The target is a NUMOD4 domain-containing protein from Bacillota.

Target sequence: MIEIWRNIKDYEGLYQVSNCGRVKRLSNNRQMKEKILRSVKHGRGYLKIGLHKNGSQKDYFIHRLVAQAFIINPINLPEVNHRDENKHNNNISNLEWCSSKYNANYGTRNERCHLYKDKNIILASY

Starting nanobody, numbered sequentially along the chain: QVQLQESGGGLVQAGGSLRLSCAASGNIPLSLNAGWYRQAPGKEREFVAAIMLFGRTIYADSVKGRFTISRDNAKNTVYLQMNSLKPEDTAVYYCASGGLEYWGQGTQVTVSS

This is the structural model for those sequences.
């Protein structure tokens, strides 16, 4: 997949995000060169980044920046799921808008809960 | 420079069918996702249908069962097959991609009773 860069909402002219999960600061005519920014790991394993505008900084989850720039969300689903369960893989092919319930129950969590319930049922029927 | 081009609109009788096309040029891959929106005079633009990266489709309730979105990735083109058309489907139809930053010029659909 060819890397494509799109403006980050509210940061047009300042920052862009790619379909591969990278964030860059755009150049200006005076002091700043274009630079690919380094992400920081959040405590729950997501990658985040700080964006500066008007003298202040706000932190953003990269997976949300990618999904907001590249993935239609016509019914305004609240969360973004990592399809391979790797929170560092922010390629667009790995991301989907989803409900809070779906995201909380996705992947091996549901499978582990199913196995635990099956084990408990067996023990109770004894 | 036009990067999304809708076509296939026109005048059709109620109960009839139309097929809309949207071709993209430049750096707008409809294979990532694409959608159709519509706007009737005096109304806000509303969602019609979308097709996602892996082919999952989403429809507005008002068009479910009547409209079908499809895509040809080789041609970078998305389609909207509209069947059983009603006068309330009269609108300008817009193709869109991504975070809605990329819009076409629209194609008029008019459904007469």
């Amino acid at each position: 997949m060819i890397e494509i860069w799109r403006n980050i909402k509210d940061y047009e002219g300042l920052y862009q995000v790619s379909n591969c999960g990278r964030v860059k600061r755009l150049s200006n005519n005076r002091q700043m060169k274009e630079k690919i920014l380094r992400s920081v790991k959040h405590g729950r394993g997501y990658l985040k980044i700080g964006l500066h505008k008007n003298g202040s900084q706000k932190d953003y989850f990269i997976h949300r920046l990618v999904a907001q720039a590249f993935i239609i969300n016509p019914i305004n689903l609240p969360e973004v799921n990592h399809r391979d369960e790797n929170k560092h893989n922010n390629n667009i092919s790995n991301l989907e808008w989803c409900s809070s319930k779906y995201n909380a129950n996705y992947g091996t969590r549901n499978e582990r809960c199913h196995l635990y319930k099956d084990k408990n049922i067996i023990l109770a029927s004894y | 420079q036009v990067q999304l081009q809708e076509s296939g609109g026109g005048l059709v009788q109620a109960g009839g069918s139309l097929r809309l096309s949207c071709a993209a040029s430049g750096n707008i891959p409809l294979s990532l996702n694409a959608g159709w929106y519509r706007q009737a005079p005096g109304k806000e633009r509303e969602f019609v249908a979308a097709i996602m990266l892996f082919g999952r489709t989403i429809y507005a309730d008002s068009v479910k069962g009547r409209f079908t979105i499809s895509r040809d990735n080789a041609k970078n083109t998305v389609y909207l097959q509209m069947n059983s058309l009603k006068p309330e489907d009269t609108a300008v139809y817009y193709c869109a991609s991504g975070g809605l930053e990329y819009w076409g010029q629209g194609t008029q659909v008019t459904v007469s009773s």

Every effect on binding described here, like every structure, is a computed prediction and not a measurement.

## Variant 1: F54H/G98Q

With F54H in the binder's CDR2 loop and G98Q in CDR3, predicted affinity falls sharply. Beforehand, F54 rests against target S93, and G98 lies at the edge of contact with target R6 and the stretch from A69 to I72. The variant has no reliable placement on the target. Glutamine may need room that glycine does not, but the paired swaps cannot be judged separately. The starting design remains the parent sequence.

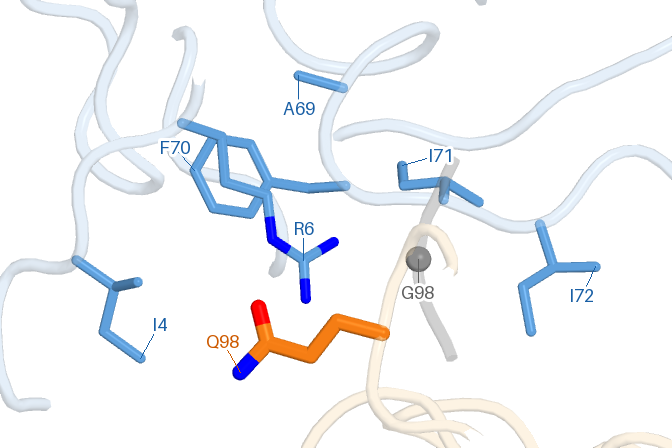
G98Q beside target I4, R6 and A69 to I72, with the old side chain in gray, the new one in orange and target residues in blue. Here and below, any dashes link polar atoms that lie close in one sampled model; the text follows the consensus of the predictions, so the two can differ.

## Variant 2: L32Y/N33S/L53M

With L32Y/N33S in CDR1 and L53M in CDR2, predicted affinity rises. L32 lies against target M1 and I92, whereas Y32 meets target N19, F70 and I92 and hydrogen-bonds to N19. S33 preserves the hydrogen bonds that asparagine makes to the target backbone at F70 and I72. M53 keeps target S93 and adds I92, while binder I58 gains contact with target P74.

Fuller coverage of nonpolar surface is a plausible cause, though no single swap can take the credit. This variant becomes the parent sequence.

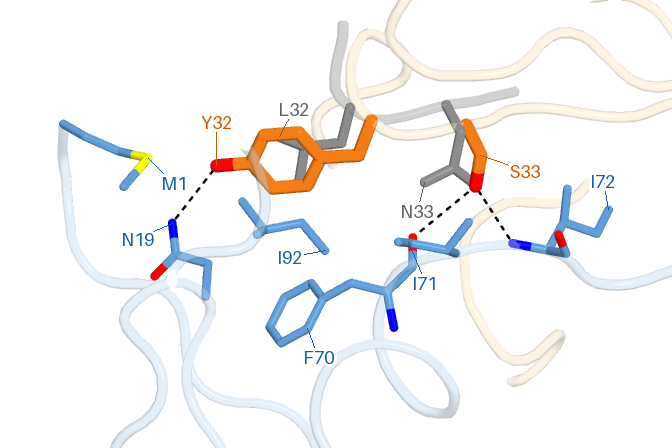
L32Y/N33S among target M1, N19, F70, I71, I72 and I92.

## Variant 3: M53R

The M53R variant is expected to be a weaker binder than the parent sequence. Arginine still reaches target S93 but gives up methionine's contact with I92, and binder L100 parts from target I72. A charged end group probably suits the hydrocarbon side chain of I92 less well than methionine does. M53 stays.

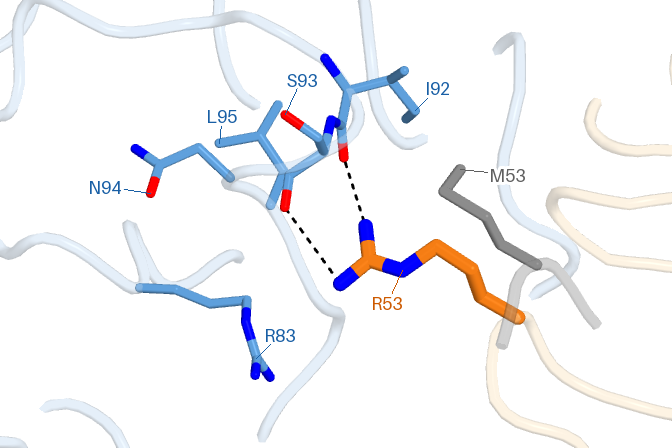
M53R near target R83 and I92 to L95.

## Variant 4: I28Y

Swapping I28Y into CDR1 leaves predicted affinity about the same. Isoleucine only grazes target R6, while tyrosine settles against target I4 and F70, and binder Y102 gains a hydrogen bond to R6. In exchange, binder Y37 loses contact with target I72, and binder G99 loses its backbone hydrogen bond to target A69. The gains and losses appear to cancel, and the swap is not carried forward.

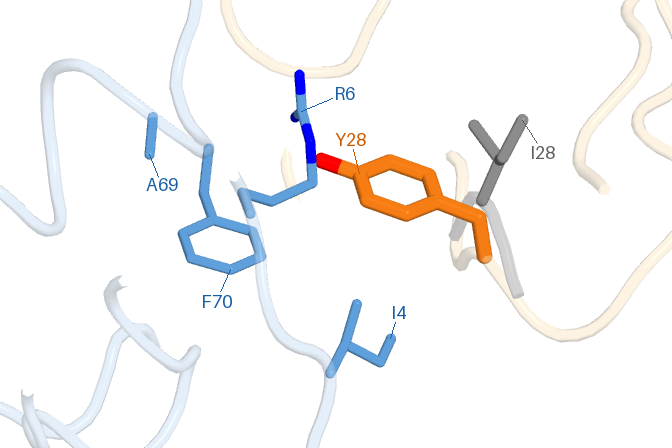
I28Y with target I4, R6, A69 and F70.

## Variant 5: I28R

At the same position, I28R is predicted to be highly damaging. Arginine, like isoleucine, makes only marginal contact with target R6. Binder Y32 trades its packing against target N19 for I4, and binder I58 leaves target P74. These modest changes hardly explain so large an effect, although repulsion between the new arginine and target R6 may contribute. The parent sequence keeps I28.

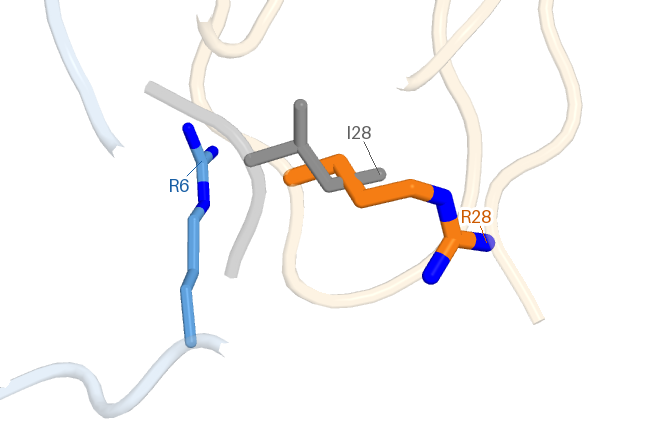
I28R next to target R6.

## Variant 6: Y32F

Y32F makes the nanobody more likely to bind, by the model. Removing the hydroxyl removes the hydrogen bond to target N19, yet the ring stays against target N19, F70 and I92 and now also meets M1 and I4. Binder M53 gains target M1 as well, while binder S33 loses contact with target I71.

This mostly nonpolar patch seems to reward close packing more than a hydrogen bond, whose benefit is partly offset by the cost of stripping water from its partners. F32 joins the parent sequence.

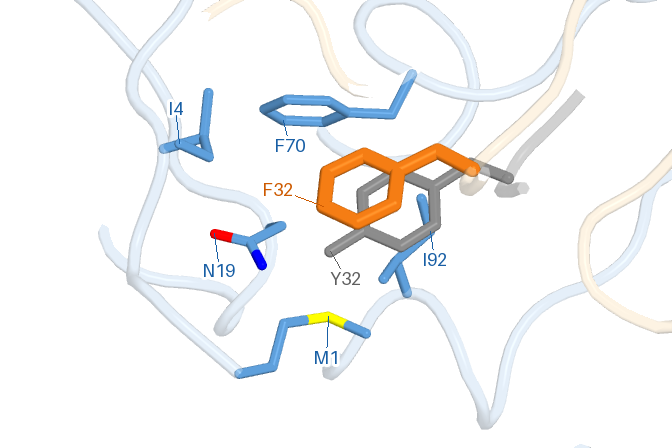
Y32F amid target M1, I4, N19, F70 and I92.

## Variant 7: M52F/S97N

Predicted affinity is higher with M52F in CDR2 and S97N in CDR3. M52 merely brushes target I71 and I72, whereas F52 packs against both. Position 97 remains peripheral, with serine skimming target I72 and asparagine skimming R6 and I72.

The contacts suggest that the gain comes from laying a broad, rigid ring on the isoleucines, but neither swap is tested alone. Both pass into the parent sequence.

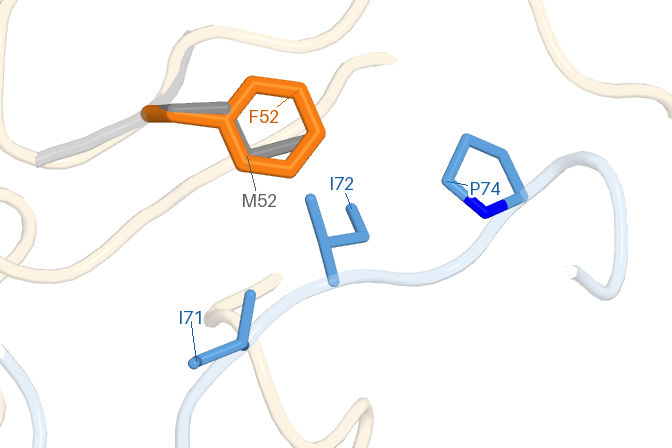
M52F beside target I71, I72 and P74.

## Variant 8: M53T

M53T yields what is expected to be a much weaker binder. Methionine spans target M1, I92 and S93, while threonine keeps only a faint contact with I92. The short, branched, polar side chain probably cannot reach across this surface. Taken with M53R, the result suggests that the position needs both reach and nonpolar character, and M53 is retained.

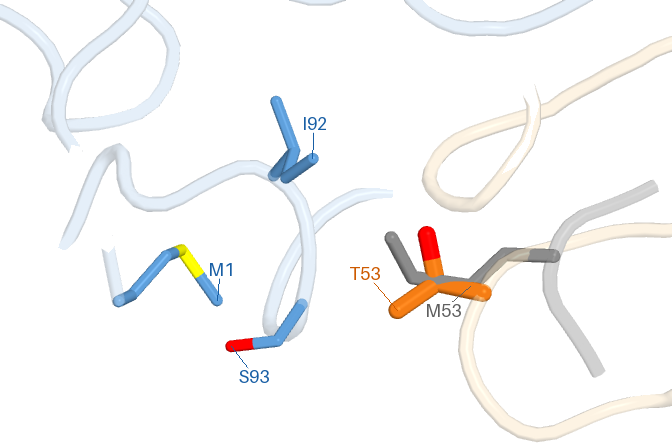
M53T with target M1, I92 and S93.

## Variant 9: F32I

Predicted affinity falls with F32I. Isoleucine holds on to target F70 but loses the ring's contacts with target M1, I4, N19 and I92. Both side chains are hydrophobic, so the difference likely lies in size and shape, with a flat ring covering more of the patch than a compact branched chain can. The swap is dropped.

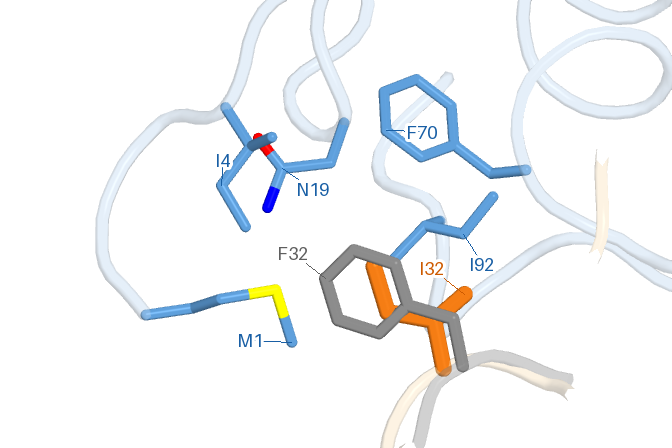
F32I among target M1, I4, N19, F70 and I92.

## Variant 10: G35V

The CDR1 swap G35V leaves the nanobody far less likely to bind, by the model. G35 is just within reach of target I72, and with valine there the complex has no dependable arrangement. The added side chain may crowd I72 or disturb the binder's own packing nearby. A residue that makes little contact can thus matter for the space it leaves. G35 stays.

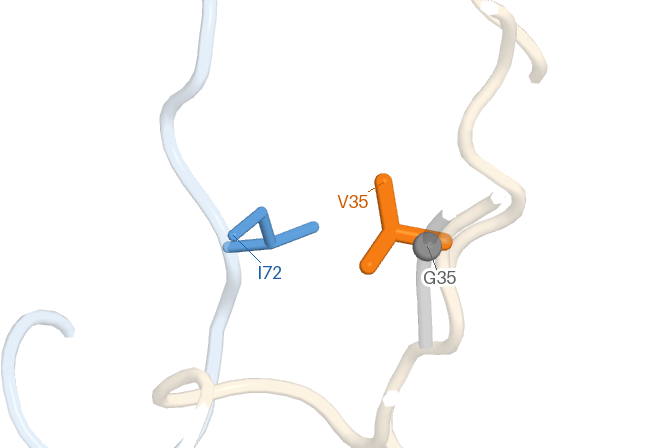
G35V next to target I72.

## Variant 11: F32E

Predicted affinity is much lower with F32E. Of the target patch formed by M1, I4, N19, F70 and I92, glutamate contacts only I92. The backbone hydrogen bond between binder G99 and target A69 also disappears. Placing a carboxylate against nonpolar surface probably adds a penalty to the lost packing, which would explain a larger fall than with isoleucine. The parent sequence keeps F32.

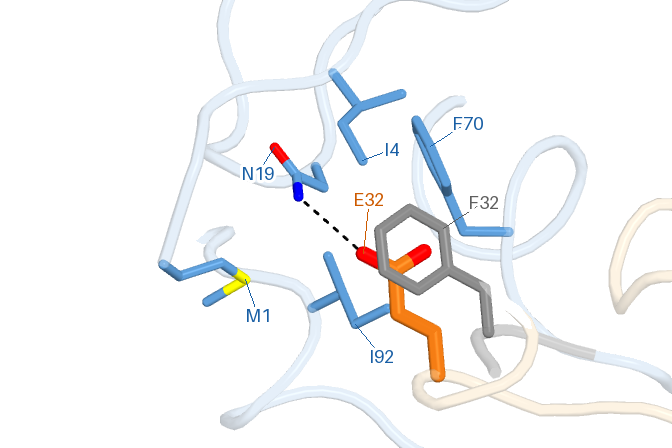
F32E with target M1, I4, N19, F70 and I92.

## Variant 12: Y102S

In CDR3, Y102S is predicted to be damaging. Tyrosine lies against target R6, while serine has no lasting contact with the target. R6 finds other partners, packing with binder I28 and hydrogen-bonding to binder N97 and the G98 backbone, but it loses its bond to the backbone of binder N27. Target I72 loses both its contact with binder A50 and its backbone bond with G98.

Aromatic rings pair well with arginine, and the new contacts apparently do not repay what is lost. Y102 is kept.

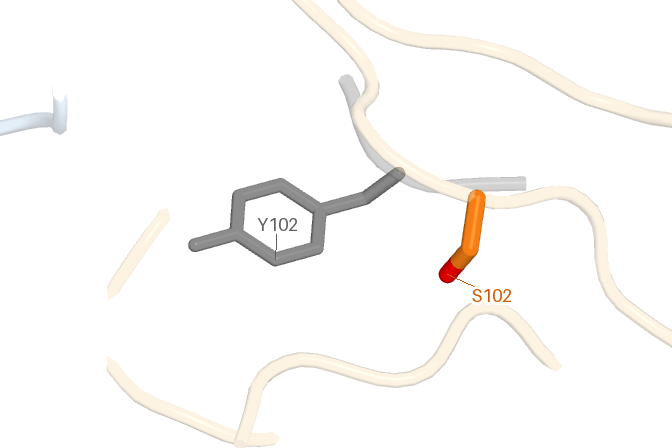
Y102S, with the old binder laid onto the new pose and no target residue near enough to be drawn.

## Variant 13: F52K/G98W

The F52K/G98W variant is far less likely to bind, by the model. In the parent sequence, F52 covers target I71 and I72, and G98 forms a backbone-to-backbone hydrogen bond with I72. No credible binding geometry emerges after the swaps. Lysine brings charge to a nonpolar contact and tryptophan brings bulk where the backbones meet, so either could be responsible. Neither is adopted.

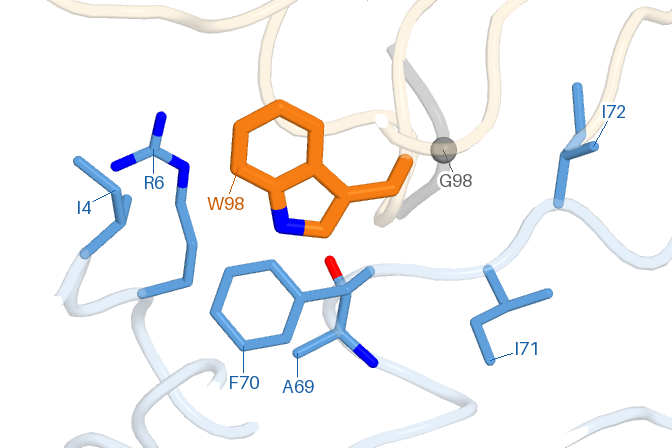
G98W, with the variant laid onto the earlier design's pose, near target I4, R6 and A69 to I72.

## Variant 14: A34Y/G98W/G99I

Combining A34Y in CDR1 with G98W/G99I in CDR3 is predicted to be severely damaging. A34 lightly touches target I72, while G98 and G99 bond through their backbones to target I72 and A69, respectively. The variant cannot be placed with confidence. All the swaps enlarge small residues close to the target, so crowding is a reasonable inference, though its source is unresolved. The parent sequence is unchanged.

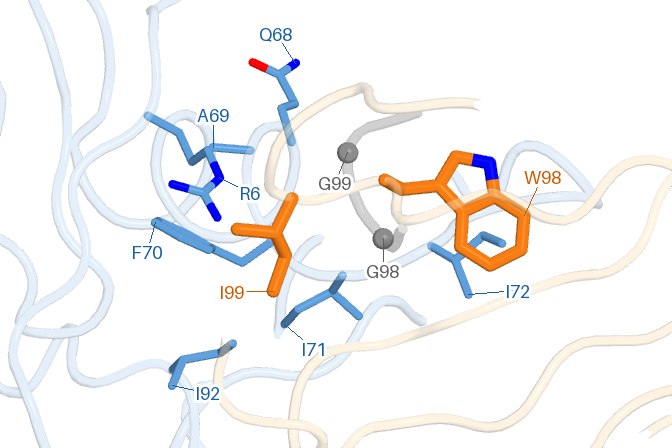
G98W/G99I, with the variant laid onto the earlier design's pose, beside target R6, Q68 to I72 and I92.

## Variant 15: F32W/S33Y

With F32W/S33Y, predicted affinity drops steeply. F32 occupies the patch around target F70 and I92, and S33 hydrogen-bonds to the target backbone at F70 and I72. The variant's position is too uncertain to assign new contacts. Tyrosine may not fit where serine and asparagine do, or tryptophan may be too large for the patch. Both swaps are set aside.

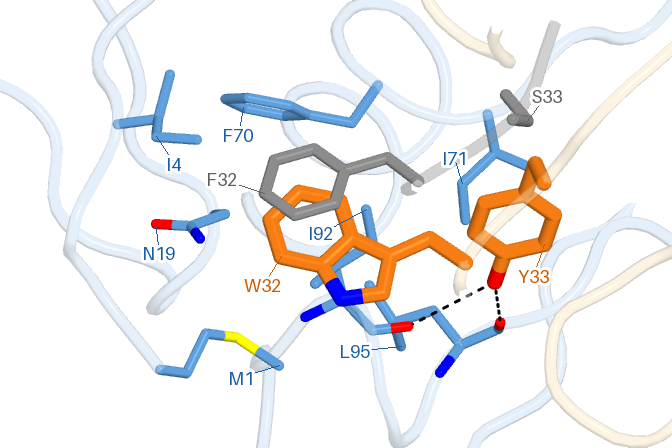
F32W/S33Y among target M1, I4, N19, F70, I71, I92 and L95.

## Variant 16: N27R/G55K

A nanobody carrying N27R in CDR1 and G55K in CDR2 is expected to be a far weaker binder. The backbone of N27 hydrogen-bonds to target R6, whereas R27 only grazes target I4 and R6. Position 55 has no persistent target contact as either glycine or lysine.

The lost bond and added positive charge near R6 offer one explanation, echoing I28R, but replacing G55 could also strain CDR2. Neither swap is kept.

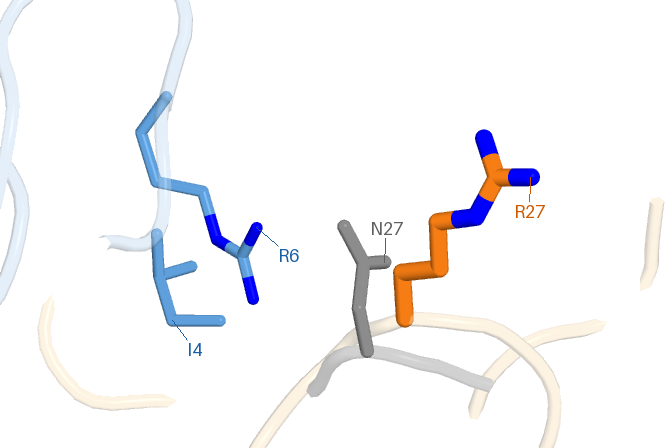
N27R near target I4 and R6.

## Variant 17: I28H/G55N/Y102K

Predicted affinity is lower for I28H/G55N/Y102K. H28 packs against target R6 and hydrogen-bonds to it, where isoleucine scarcely makes contact. K102, however, loses tyrosine's hold on R6, and position 55 still has no stable partner on the target. The binder also shifts, losing the backbone bonds from its N27 to target R6 and from its G98 to target I72, along with the contact between its F54 and target S93.

The local gain seems to be outweighed by losses across the interface, and the parent sequence stands.

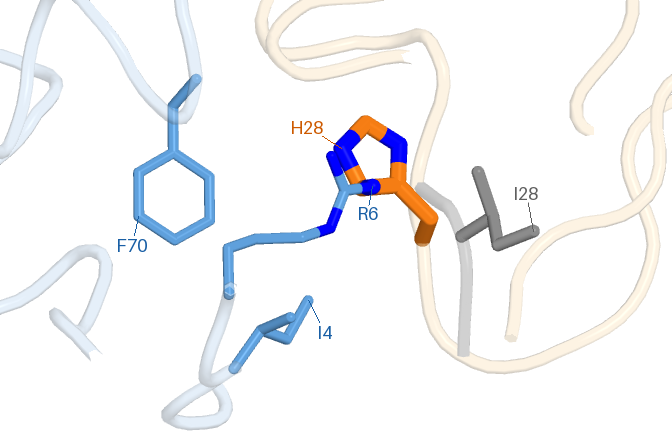
I28H with target I4, R6 and F70.

## Variant 18: A34F/F52S/G98V

A34F/F52S/G98V makes the design much less likely to bind, by the model. The original residues all border target I72: A34 lightly, F52 by packing on it and on I71, and G98 through a backbone hydrogen bond. The variant finds no convincing fit. It probably adds bulk where space is tight while removing a useful ring, though the effects cannot be separated. The swaps are not taken up.

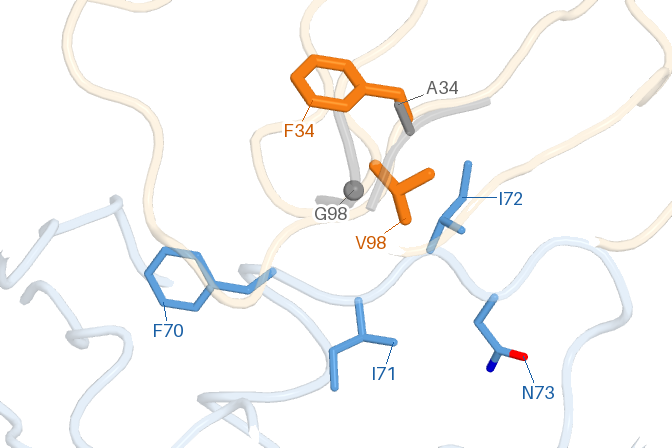
G98V/A34F, with the variant laid onto the earlier design's pose, beside target F70 to N73.

## What the predictions favor

The best design is variant 7, which differs from the start by L32F/N33S/M52F/L53M/S97N. Its predicted affinity is much higher than that of the starting nanobody, and its interface is modelled with confidence.

Final sequence: QVQLQESGGGLVQAGGSLRLSCAASGNIPLSFSAGWYRQAPGKEREFVAAIFMFGRTIYADSVKGRFTISRDNAKNTVYLQMNSLKPEDTAVYYCANGGLEYWGQGTQVTVSS

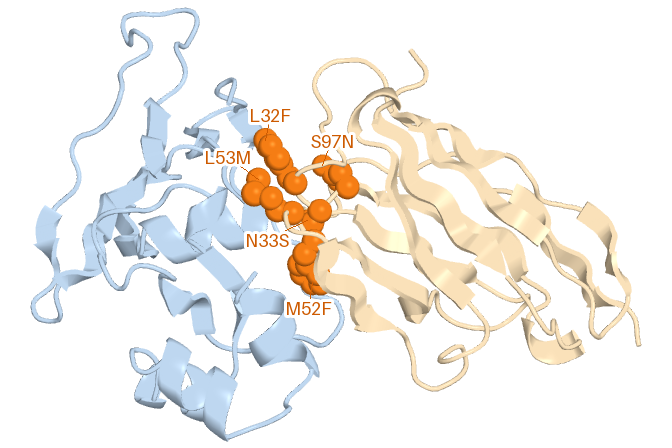
The whole final complex, with the target in pale blue, the binder in pale orange and side chains that differ from the start as orange spheres.

The predictions favor nonpolar side chains shaped to cover the target's hydrophobic surface. The clearest case is binder position 32, where phenylalanine spans target M1, I4, N19, F70 and I92 and outperforms tyrosine, isoleucine and glutamate. At binder position 53, long, uncharged methionine reaches target M1, I92 and S93 and is preferred to arginine or threonine. Binder F52 appears to suit target I71 and I72, although that evidence comes from combined swaps. Framework residues extend the contact, with binder Y37 on target I72 and binder F47 on target P74.

Along target A69 to I72, the favored binder residues are small. S33, G98 and G99 hydrogen-bond to the target backbone, and A34 and G35 seem to leave room for target I72. Every variant that adds bulk at these positions has much lower predicted affinity, though only G35V shows this in isolation.

Around target R6, the predictions favor keeping the binder's Y102 ring and N27 backbone bond, with binder E101 hydrogen-bonding to neighboring target N7. They argue against adding positive charge near R6, putting charged or short side chains on the hydrophobic patches, and crowding the close approach of the two backbones.